# Nanobody mutations against an M67 family metallopeptidase

The target is an M67 family metallopeptidase from a Deltaproteobacteria bacterium.

Target sequence: MALDGGAVEAVRLERGALDAILAHARATHPEECCGAVVAAAGRDVVHRFTNIQGRLHAADAQAYPRDARTAYTPEPKELLAVLRAAEQPGARLAVFYHSHPRGGAYFSGEDRARALFDDEPAYPDVTYVVVSDVRTPGEARAFRWDDSARDFVEVALEIVP

Starting nanobody, numbered sequentially along the chain: EVQLVESGGGTVQPGGSLRLSCEVSGTRFIITIMGWDRQAPGKQRELVATISSTGRTYYADSVKGRFAISRDKDKNTVYLEMNNLKPEDTAVYYCDVFLQGRPGSFGRLSWGQGTQVTVSS

The predicted pose of the binder on its target:
Amino acid sequence: MALDGGAVEAVRLERGALDAILAHARATHPEECCGAVVAAAGRDVVHRFTNIQGRLHAADAQAYPRDARTAYTPEPKELLAVLRAAEQPGARLAVFYHSHPRGGAYFSGEDRARALFDDEPAYPDVTYVVVSDVRTPGEARAFRWDDSARDFVEVALEIVP
Amino acid sequence: EVQLVESGGGTVQPGGSLRLSCEVSGTRFIITIMGWDRQAPGKQRELVATISSTGRTYYADSVKGRFAISRDKDKNTVYLEMNNLKPEDTAVYYCDVFLQGRPGSFGRLSWGQGTQVTVSS
């Protein structure tokens, strides 16, 4: 049995939210999609982000050597709006998600680096869900920060009706 | 450690003006967006105004034309000039900043403890 604040637990995600994430990935193919899930009023609410990685790559390929087919960067104003929504009473930022159009649903070194802030998890209570477009149905895997490991670890993703 | 120091709140009559300020200190992080939220009693927190590192601004419809946001280019300080204040502007005003540890990271939103603005006769 997992303890509050002391152990990593399986993550629950509503079927409708997973379907919305997978639909977002398909709609964005062959580029990576990204977004968030805010848990509010007993429901999972999916928020899509615009992936601005292609624009960043075009403007500065040395700082951003990958384009949107192999990397993602959420539009900052959209991300900020979701962070504000999650601060409302009864709301919680539950998930950040993104897609891999060509690879499996692994958590890469780049994904790890984006999730850290001064070598600490920027969102220690958030689950990162990666989905893959290469399989039918799409693969989804979940990752969370583990303080004892000082790293992100895969956790069970439980899809609920 | 990031610290936000808010000032400028108080009580004014309808039609009055106030200037809020917020200085962000102790940061080695990139500040990309600064802004102000407010929360009136019994209401949800709402975005009032933002300003980006390039000077682009956004205002909620309820304050357009009455409020002006600005920032000091040499300091990490944001200001909110509030003019023609109305009783419905009564709220706790929170300074907020969006911080990134590196370009392209998720970053995080931070805000202060808030400053009370009261518009009453």

All structures and binding outcomes here are computed, not measured.

## Candidate 1

Binder phenylalanine 106 goes to glutamate. This CDR3 residue sits among the target's Tyr72, Pro74, Phe96 and Tyr128, and forms a backbone hydrogen bond with target Arg114. Predicted affinity decreases, so the start remains the working design. No reliable binding geometry emerges, probably because this largely aromatic pocket accommodates a charge poorly.

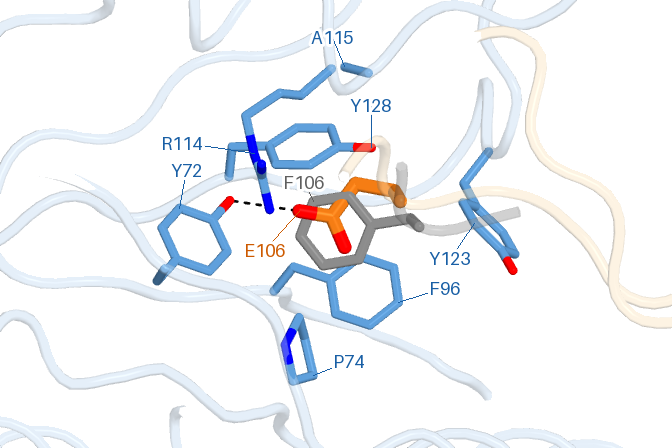
Phenylalanine 106 (gray) to glutamate (orange), with target residues including Tyr72, Phe96 and Tyr128 in blue. Throughout, dashed lines are the polar contacts of just the one model drawn; a bond that most other predictions lack is treated as absent in the text.

## Candidate 2

Binder glycine 104, which grazes target Tyr64, Thr73 and Arg114, becomes glutamate. Predicted affinity holds level, and the working design stays. The glutamate reaches target Gln53 and Tyr64 and salt-bridges Arg66, but repulsion from nearby Glu110 may cancel the benefit.

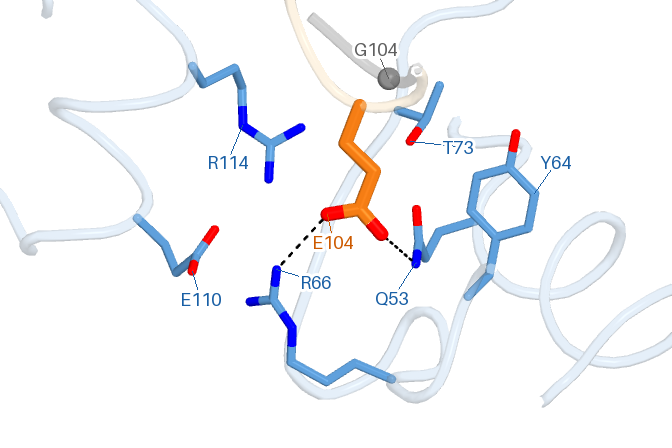
Glycine 104 to glutamate, near target Gln53, Tyr64, Arg66 and Glu110.

## Candidate 3

The mutations are arginine 28 to tyrosine, aspartate 96 to asparagine and phenylalanine 106 to leucine. The first two residues salt-bridge target Asp118 and Arg84, respectively, and the third occupies the aromatic pocket.

A large predicted gain makes this the working design. Binder Tyr28 has no lasting contact, Asn96 hydrogen-bonds to target Arg84, and Leu106 keeps the backbone bond and part of the pocket. Binder Arg45 also pairs with target Glu87. Leucine may fit more easily, though no mutation can be credited alone.

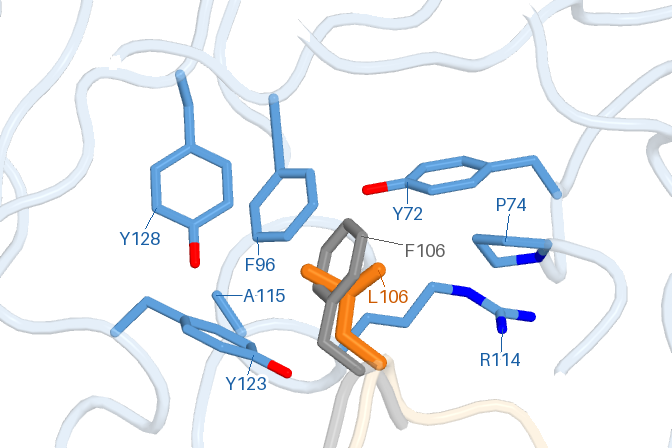
Phenylalanine 106 to leucine, among target Tyr72, Pro74, Arg114 and Tyr128.

## Candidate 4

Next is glycine 107 to proline, where the binder backbone hydrogen-bonds to target Tyr123. Predicted affinity rises, and the mutation is kept. Proline preserves that bond and adds contact with target Leu79. It may also stiffen CDR3 in a useful shape.

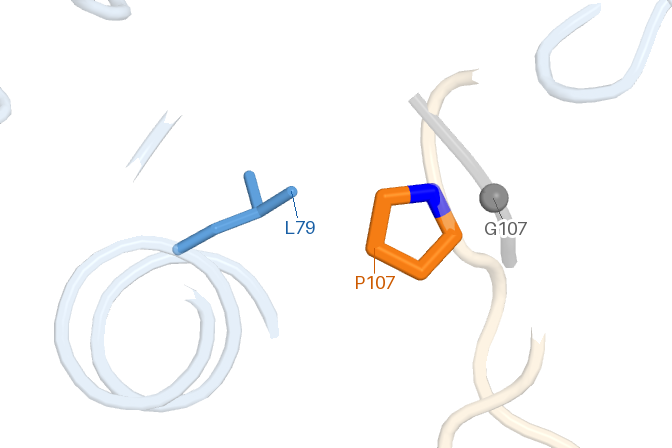
Glycine 107 to proline, beside target Leu79.

## Candidate 5

Phenylalanine 29, lightly touching target Tyr64, becomes histidine, and asparagine 96, hydrogen-bonded to target Arg84, reverts to aspartate. The pair underperforms in silico and is dropped. Histidine makes the same faint contact and aspartate restores the salt bridge, while binder Leu106 loses some contact with target Arg114. An added salt bridge need not help overall.

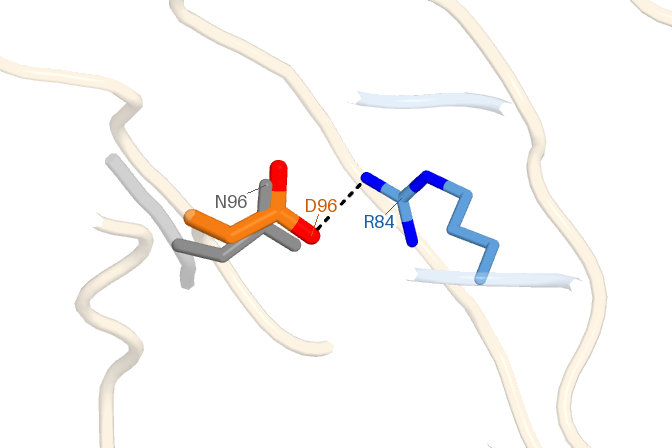
Asparagine 96 to aspartate, beside target Arg84.

## Candidate 6

This candidate changes asparagine 96 to arginine, phenylalanine 98 to asparagine, proline 107 to glutamine and leucine 109 to glycine. The asparagine binds target Arg84, while the others together cover the target's Pro76, Leu79, Leu80 and Leu83.

Predicted affinity falls sharply, and all are discarded. The complex cannot be modelled with confidence. Stripping hydrophobic cover from this helix and putting a positive charge near target Arg84 could both contribute.

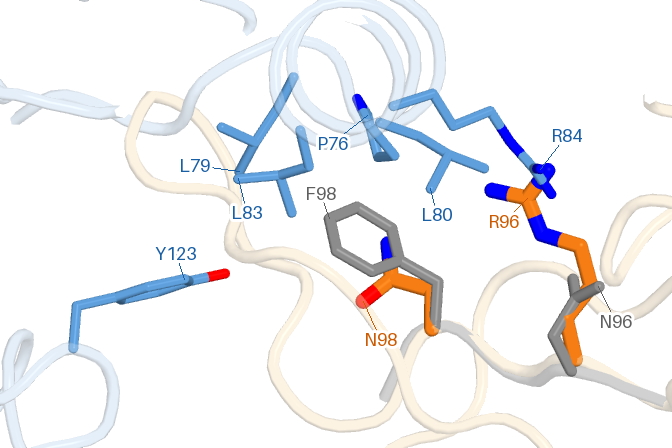
Phenylalanine 98 to asparagine and asparagine 96 to arginine, laid onto the earlier pose near target Leu79, Leu80, Leu83 and Arg84.

## Candidate 7

Asparagine 96 goes to glycine, glycine 104 to asparagine and leucine 106 to glutamine. They contact target Arg84, Arg114 and the aromatic pocket, respectively.

The set is computed to be strongly unfavorable and is dropped. Binder Gly96 lets go of the target, while Asn104 adds target Gln53 and Tyr64. Gln106 keeps its backbone bond and touches target Phe96 and Tyr123, but loses Pro74 and Tyr128. A polar group in the pocket is a plausible culprit, as in candidate 1.

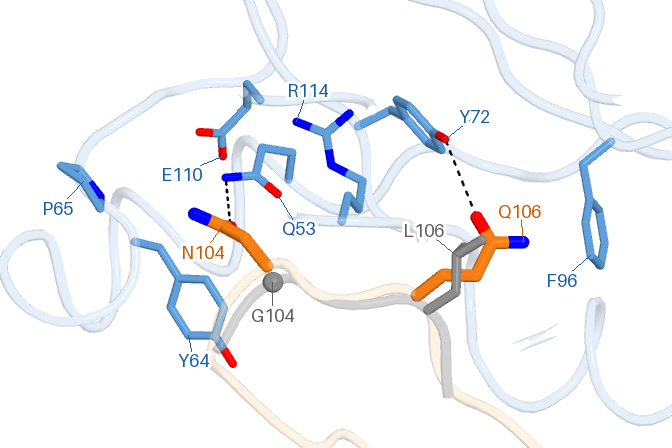
Leucine 106 to glutamine and glycine 104 to asparagine, near target Gln53, Tyr64, Phe96 and Arg114.

## Candidate 8

Tyrosine 28, which has no stable contact, becomes glycine, and arginine 56 in CDR2, close to target Lys77, becomes glutamate. Predicted affinity increases, and both join the working design. Binder Gly28 stays clear of the target, while Glu56 salt-bridges target Lys77. Turning repulsion into attraction is the likelier explanation, although it is not tested alone.

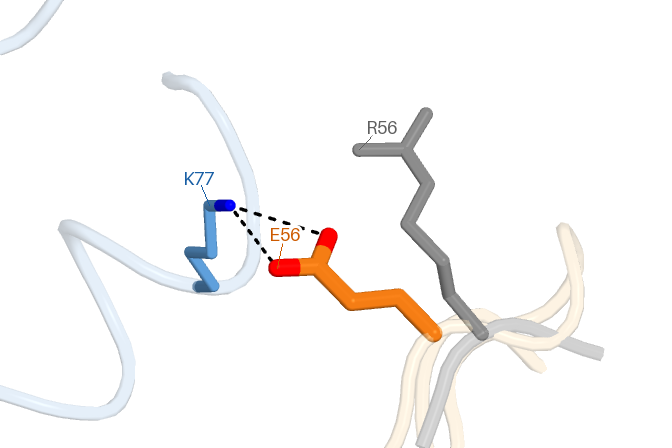
Arginine 56 to glutamate, beside target Lys77.

## Candidate 9

Here threonine 57, outside the interface, goes to leucine, and leucine 99, resting on target Phe117, goes to tryptophan. The result is a predicted loss, so neither is kept. Binder Leu57 stays out of contact and Trp99 still meets target Phe117. Contacts with target Pro76, Pro74 and Arg114 thin out elsewhere, but the cause of the loss is unclear.

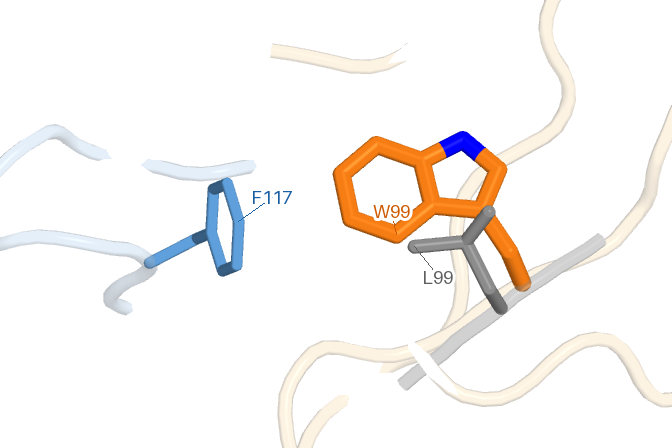
Leucine 99 to tryptophan, beside target Phe117.

## Candidate 10

The mutations are phenylalanine 29 to methionine, proline 103 to tryptophan and leucine 106 to glutamate. The phenylalanine brushes target Phe117, the proline lies against Ala63 and Tyr64, and the leucine fills the pocket.

Predicted affinity decreases steeply, and the working design stands. The nanobody docks differently, with none of the new residues holding the target. Glutamate 106 is the main suspect, given its effect alone in candidate 1.

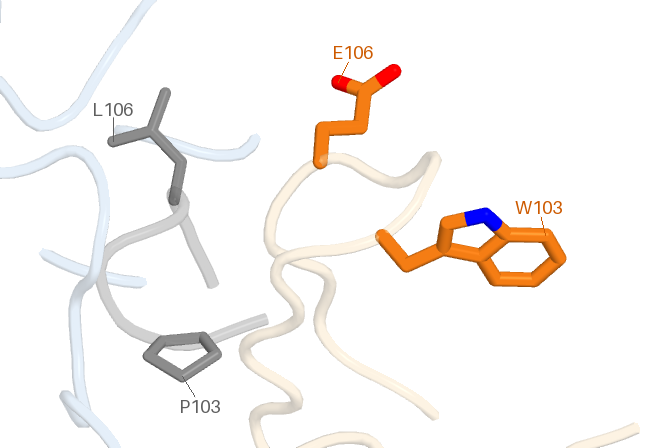
Leucine 106 to glutamate and proline 103 to tryptophan, with the old binder laid onto the new pose and no target residue close enough to draw.

## Candidate 11

Glutamate 56, paired with target Lys77, becomes tryptophan, and arginine 108, lying against target Phe117, becomes serine. This is computed to be unfavorable and is set aside. Tryptophan touches the lysine without complementing its charge, and serine contacts target Tyr123 instead of Phe117. The missing salt bridge may matter, though either mutation could contribute.

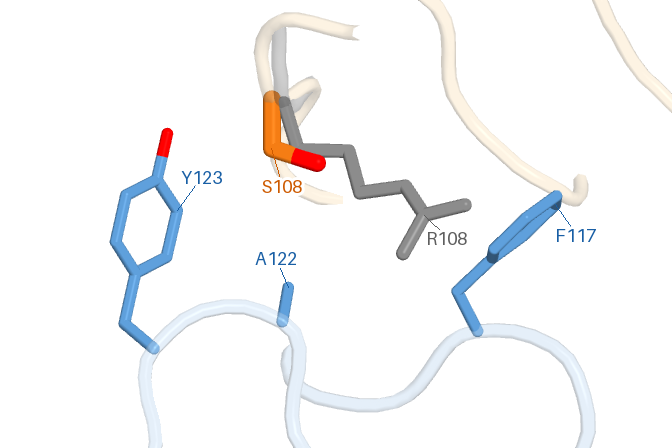
Arginine 108 to serine, near target Phe117, Ala122 and Tyr123.

## Candidate 12

Asparagine 96, now only skimming target Arg84, goes to aspartate on its own. Predicted affinity falls, so asparagine stays. The aspartate makes no lasting contact, and binder Arg45 loses its salt bridge to target Glu87. Together with candidate 5, this suggests that negative charge is unhelpful here, perhaps because binder Asp37 already serves target Arg84.

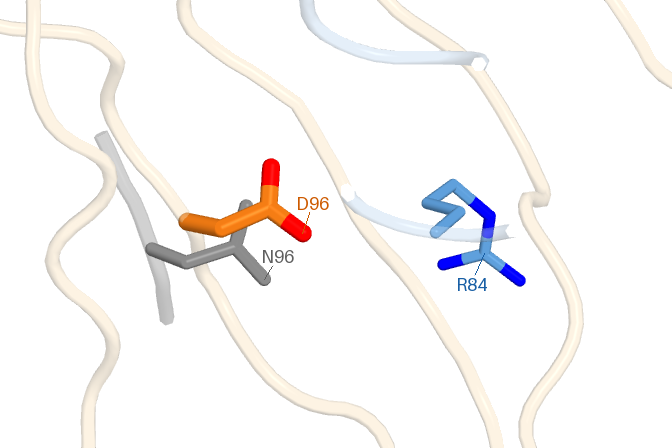
Asparagine 96 to aspartate, near target Arg84.

## Candidate 13

Asparagine 96 goes to leucine, glycine 101 to alanine and serine 105 to glycine. The first two graze target Arg84 and Phe117, respectively, and the serine rests against Arg114.

Predicted affinity is essentially unchanged, and nothing is carried forward. Alanine sits closer to target Phe117, glycine loosens from Arg114, and leucine is out of contact. The salt bridge to target Glu87 disappears again, so its absence alone seems insufficient to explain candidate 12.

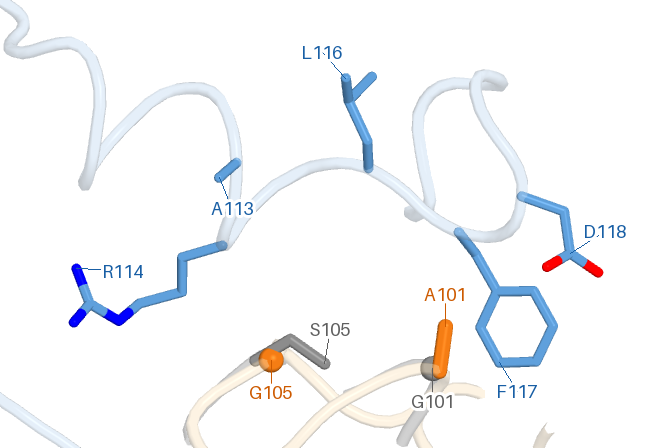
Serine 105 to glycine and glycine 101 to alanine, near target Arg114 and Phe117.

## Candidate 14

Isoleucine 33 in CDR1, nestled against target Pro76, Lys77 and Leu80, becomes phenylalanine. A large predicted loss follows, and isoleucine stays. The ring still touches Pro76 and Lys77 but misses Leu80, and neighboring binder Thr32 loses target Pro76. The site probably suits a compact, branched side chain better than a bulky ring.

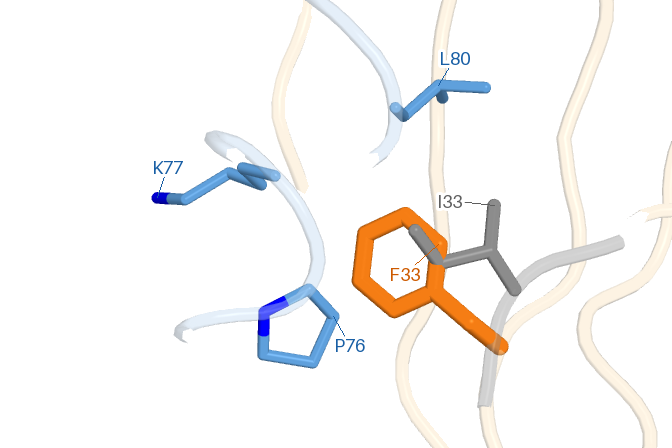
Isoleucine 33 to phenylalanine, beside target Pro76, Lys77 and Leu80.

## Candidate 15

This candidate changes threonine 32 to leucine, phenylalanine 98 to leucine, leucine 99 to tryptophan and serine 105 to valine. In order, the old residues contact target Pro76, the helix from Pro76 to Leu83, Phe117 and Arg114.

It outperforms the working design in silico and replaces it. The new residues keep those partners, except that Leu98 retains only target Pro76. Binder Arg102 gains a hydrogen bond to the backbone of target Ala113, and Arg108 shifts onto Ala122 and Tyr123. More hydrophobic surface at 32 and 105 may help, but credit cannot be divided, and Trp99 also appears in candidate 9's predicted loss.

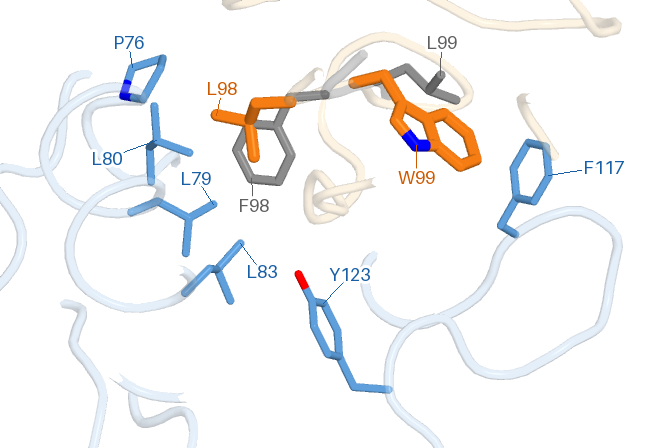
Phenylalanine 98 to leucine and leucine 99 to tryptophan, near target Pro76, Leu79, Leu80, Leu83 and Phe117.

## Candidate 16

Glycine 101, in faint contact with target Phe117, goes to serine. Predicted affinity stays about level, so glycine remains. Serine meets Phe117 more fully, but lost binder contacts with target Ala113 and Tyr123 may offset that.

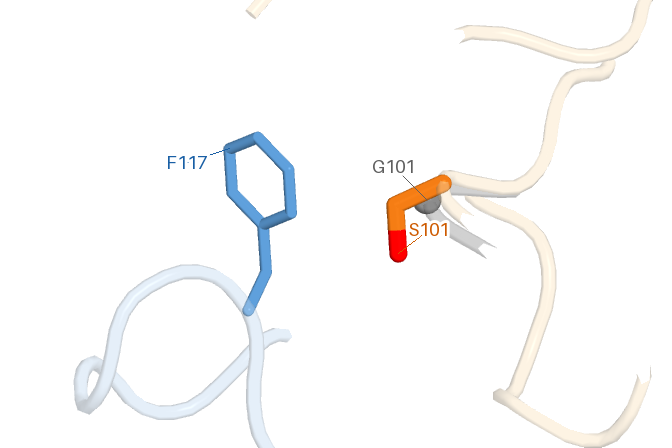
Glycine 101 to serine, beside target Phe117.

## What the predictions favor

Candidate 15 is the best design overall, with a confidently modelled interface and a large predicted gain over the start.

Final sequence: EVQLVESGGGTVQPGGSLRLSCEVSGTGFIILIMGWDRQAPGKQRELVATISSTGETYYADSVKGRFAISRDKDKNTVYLEMNNLKPEDTAVYYCNVLWQGRPGVLPRLSWGQGTQVTVSS

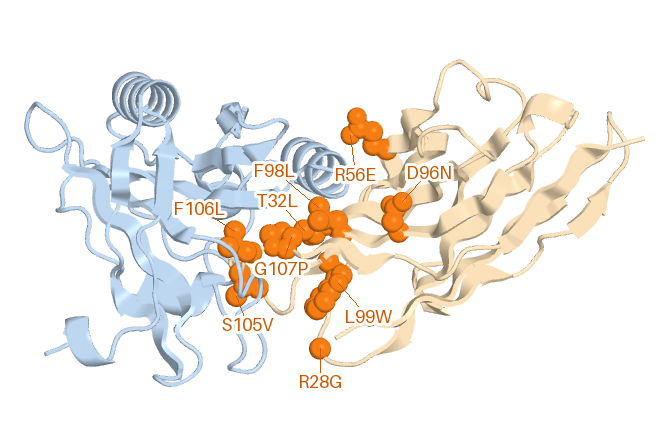
The final complex, with the target pale blue, the binder pale orange and side chains that differ from the start as orange spheres.

The predictions favor a hydrophobic residue such as leucine at binder position 106, seated in the target's aromatic pocket with its backbone bonded to Arg114. Proline suits position 107, reaching target Leu79 while preserving the bond to Tyr123. The target helix from Pro76 to Leu83 takes nonpolar cover from binder Leu32, Leu98, Leu109 and the compact Ile33. Target Phe117 accepts leucine or tryptophan at 99, depending on context.

Around this core, binder Glu56, Asp37 and Arg45 complement target Lys77, Arg84 and Glu87, respectively, although the last two are never varied. Neutral asparagine is preferred to aspartate at 96, and extra contacts at 101 and 104 bring no clear predicted benefit. The things to avoid are charged or polar side chains at 106, a bulky ring at 33, wholesale removal of the helix's hydrophobic cover and, probably, positive charge facing target Lys77.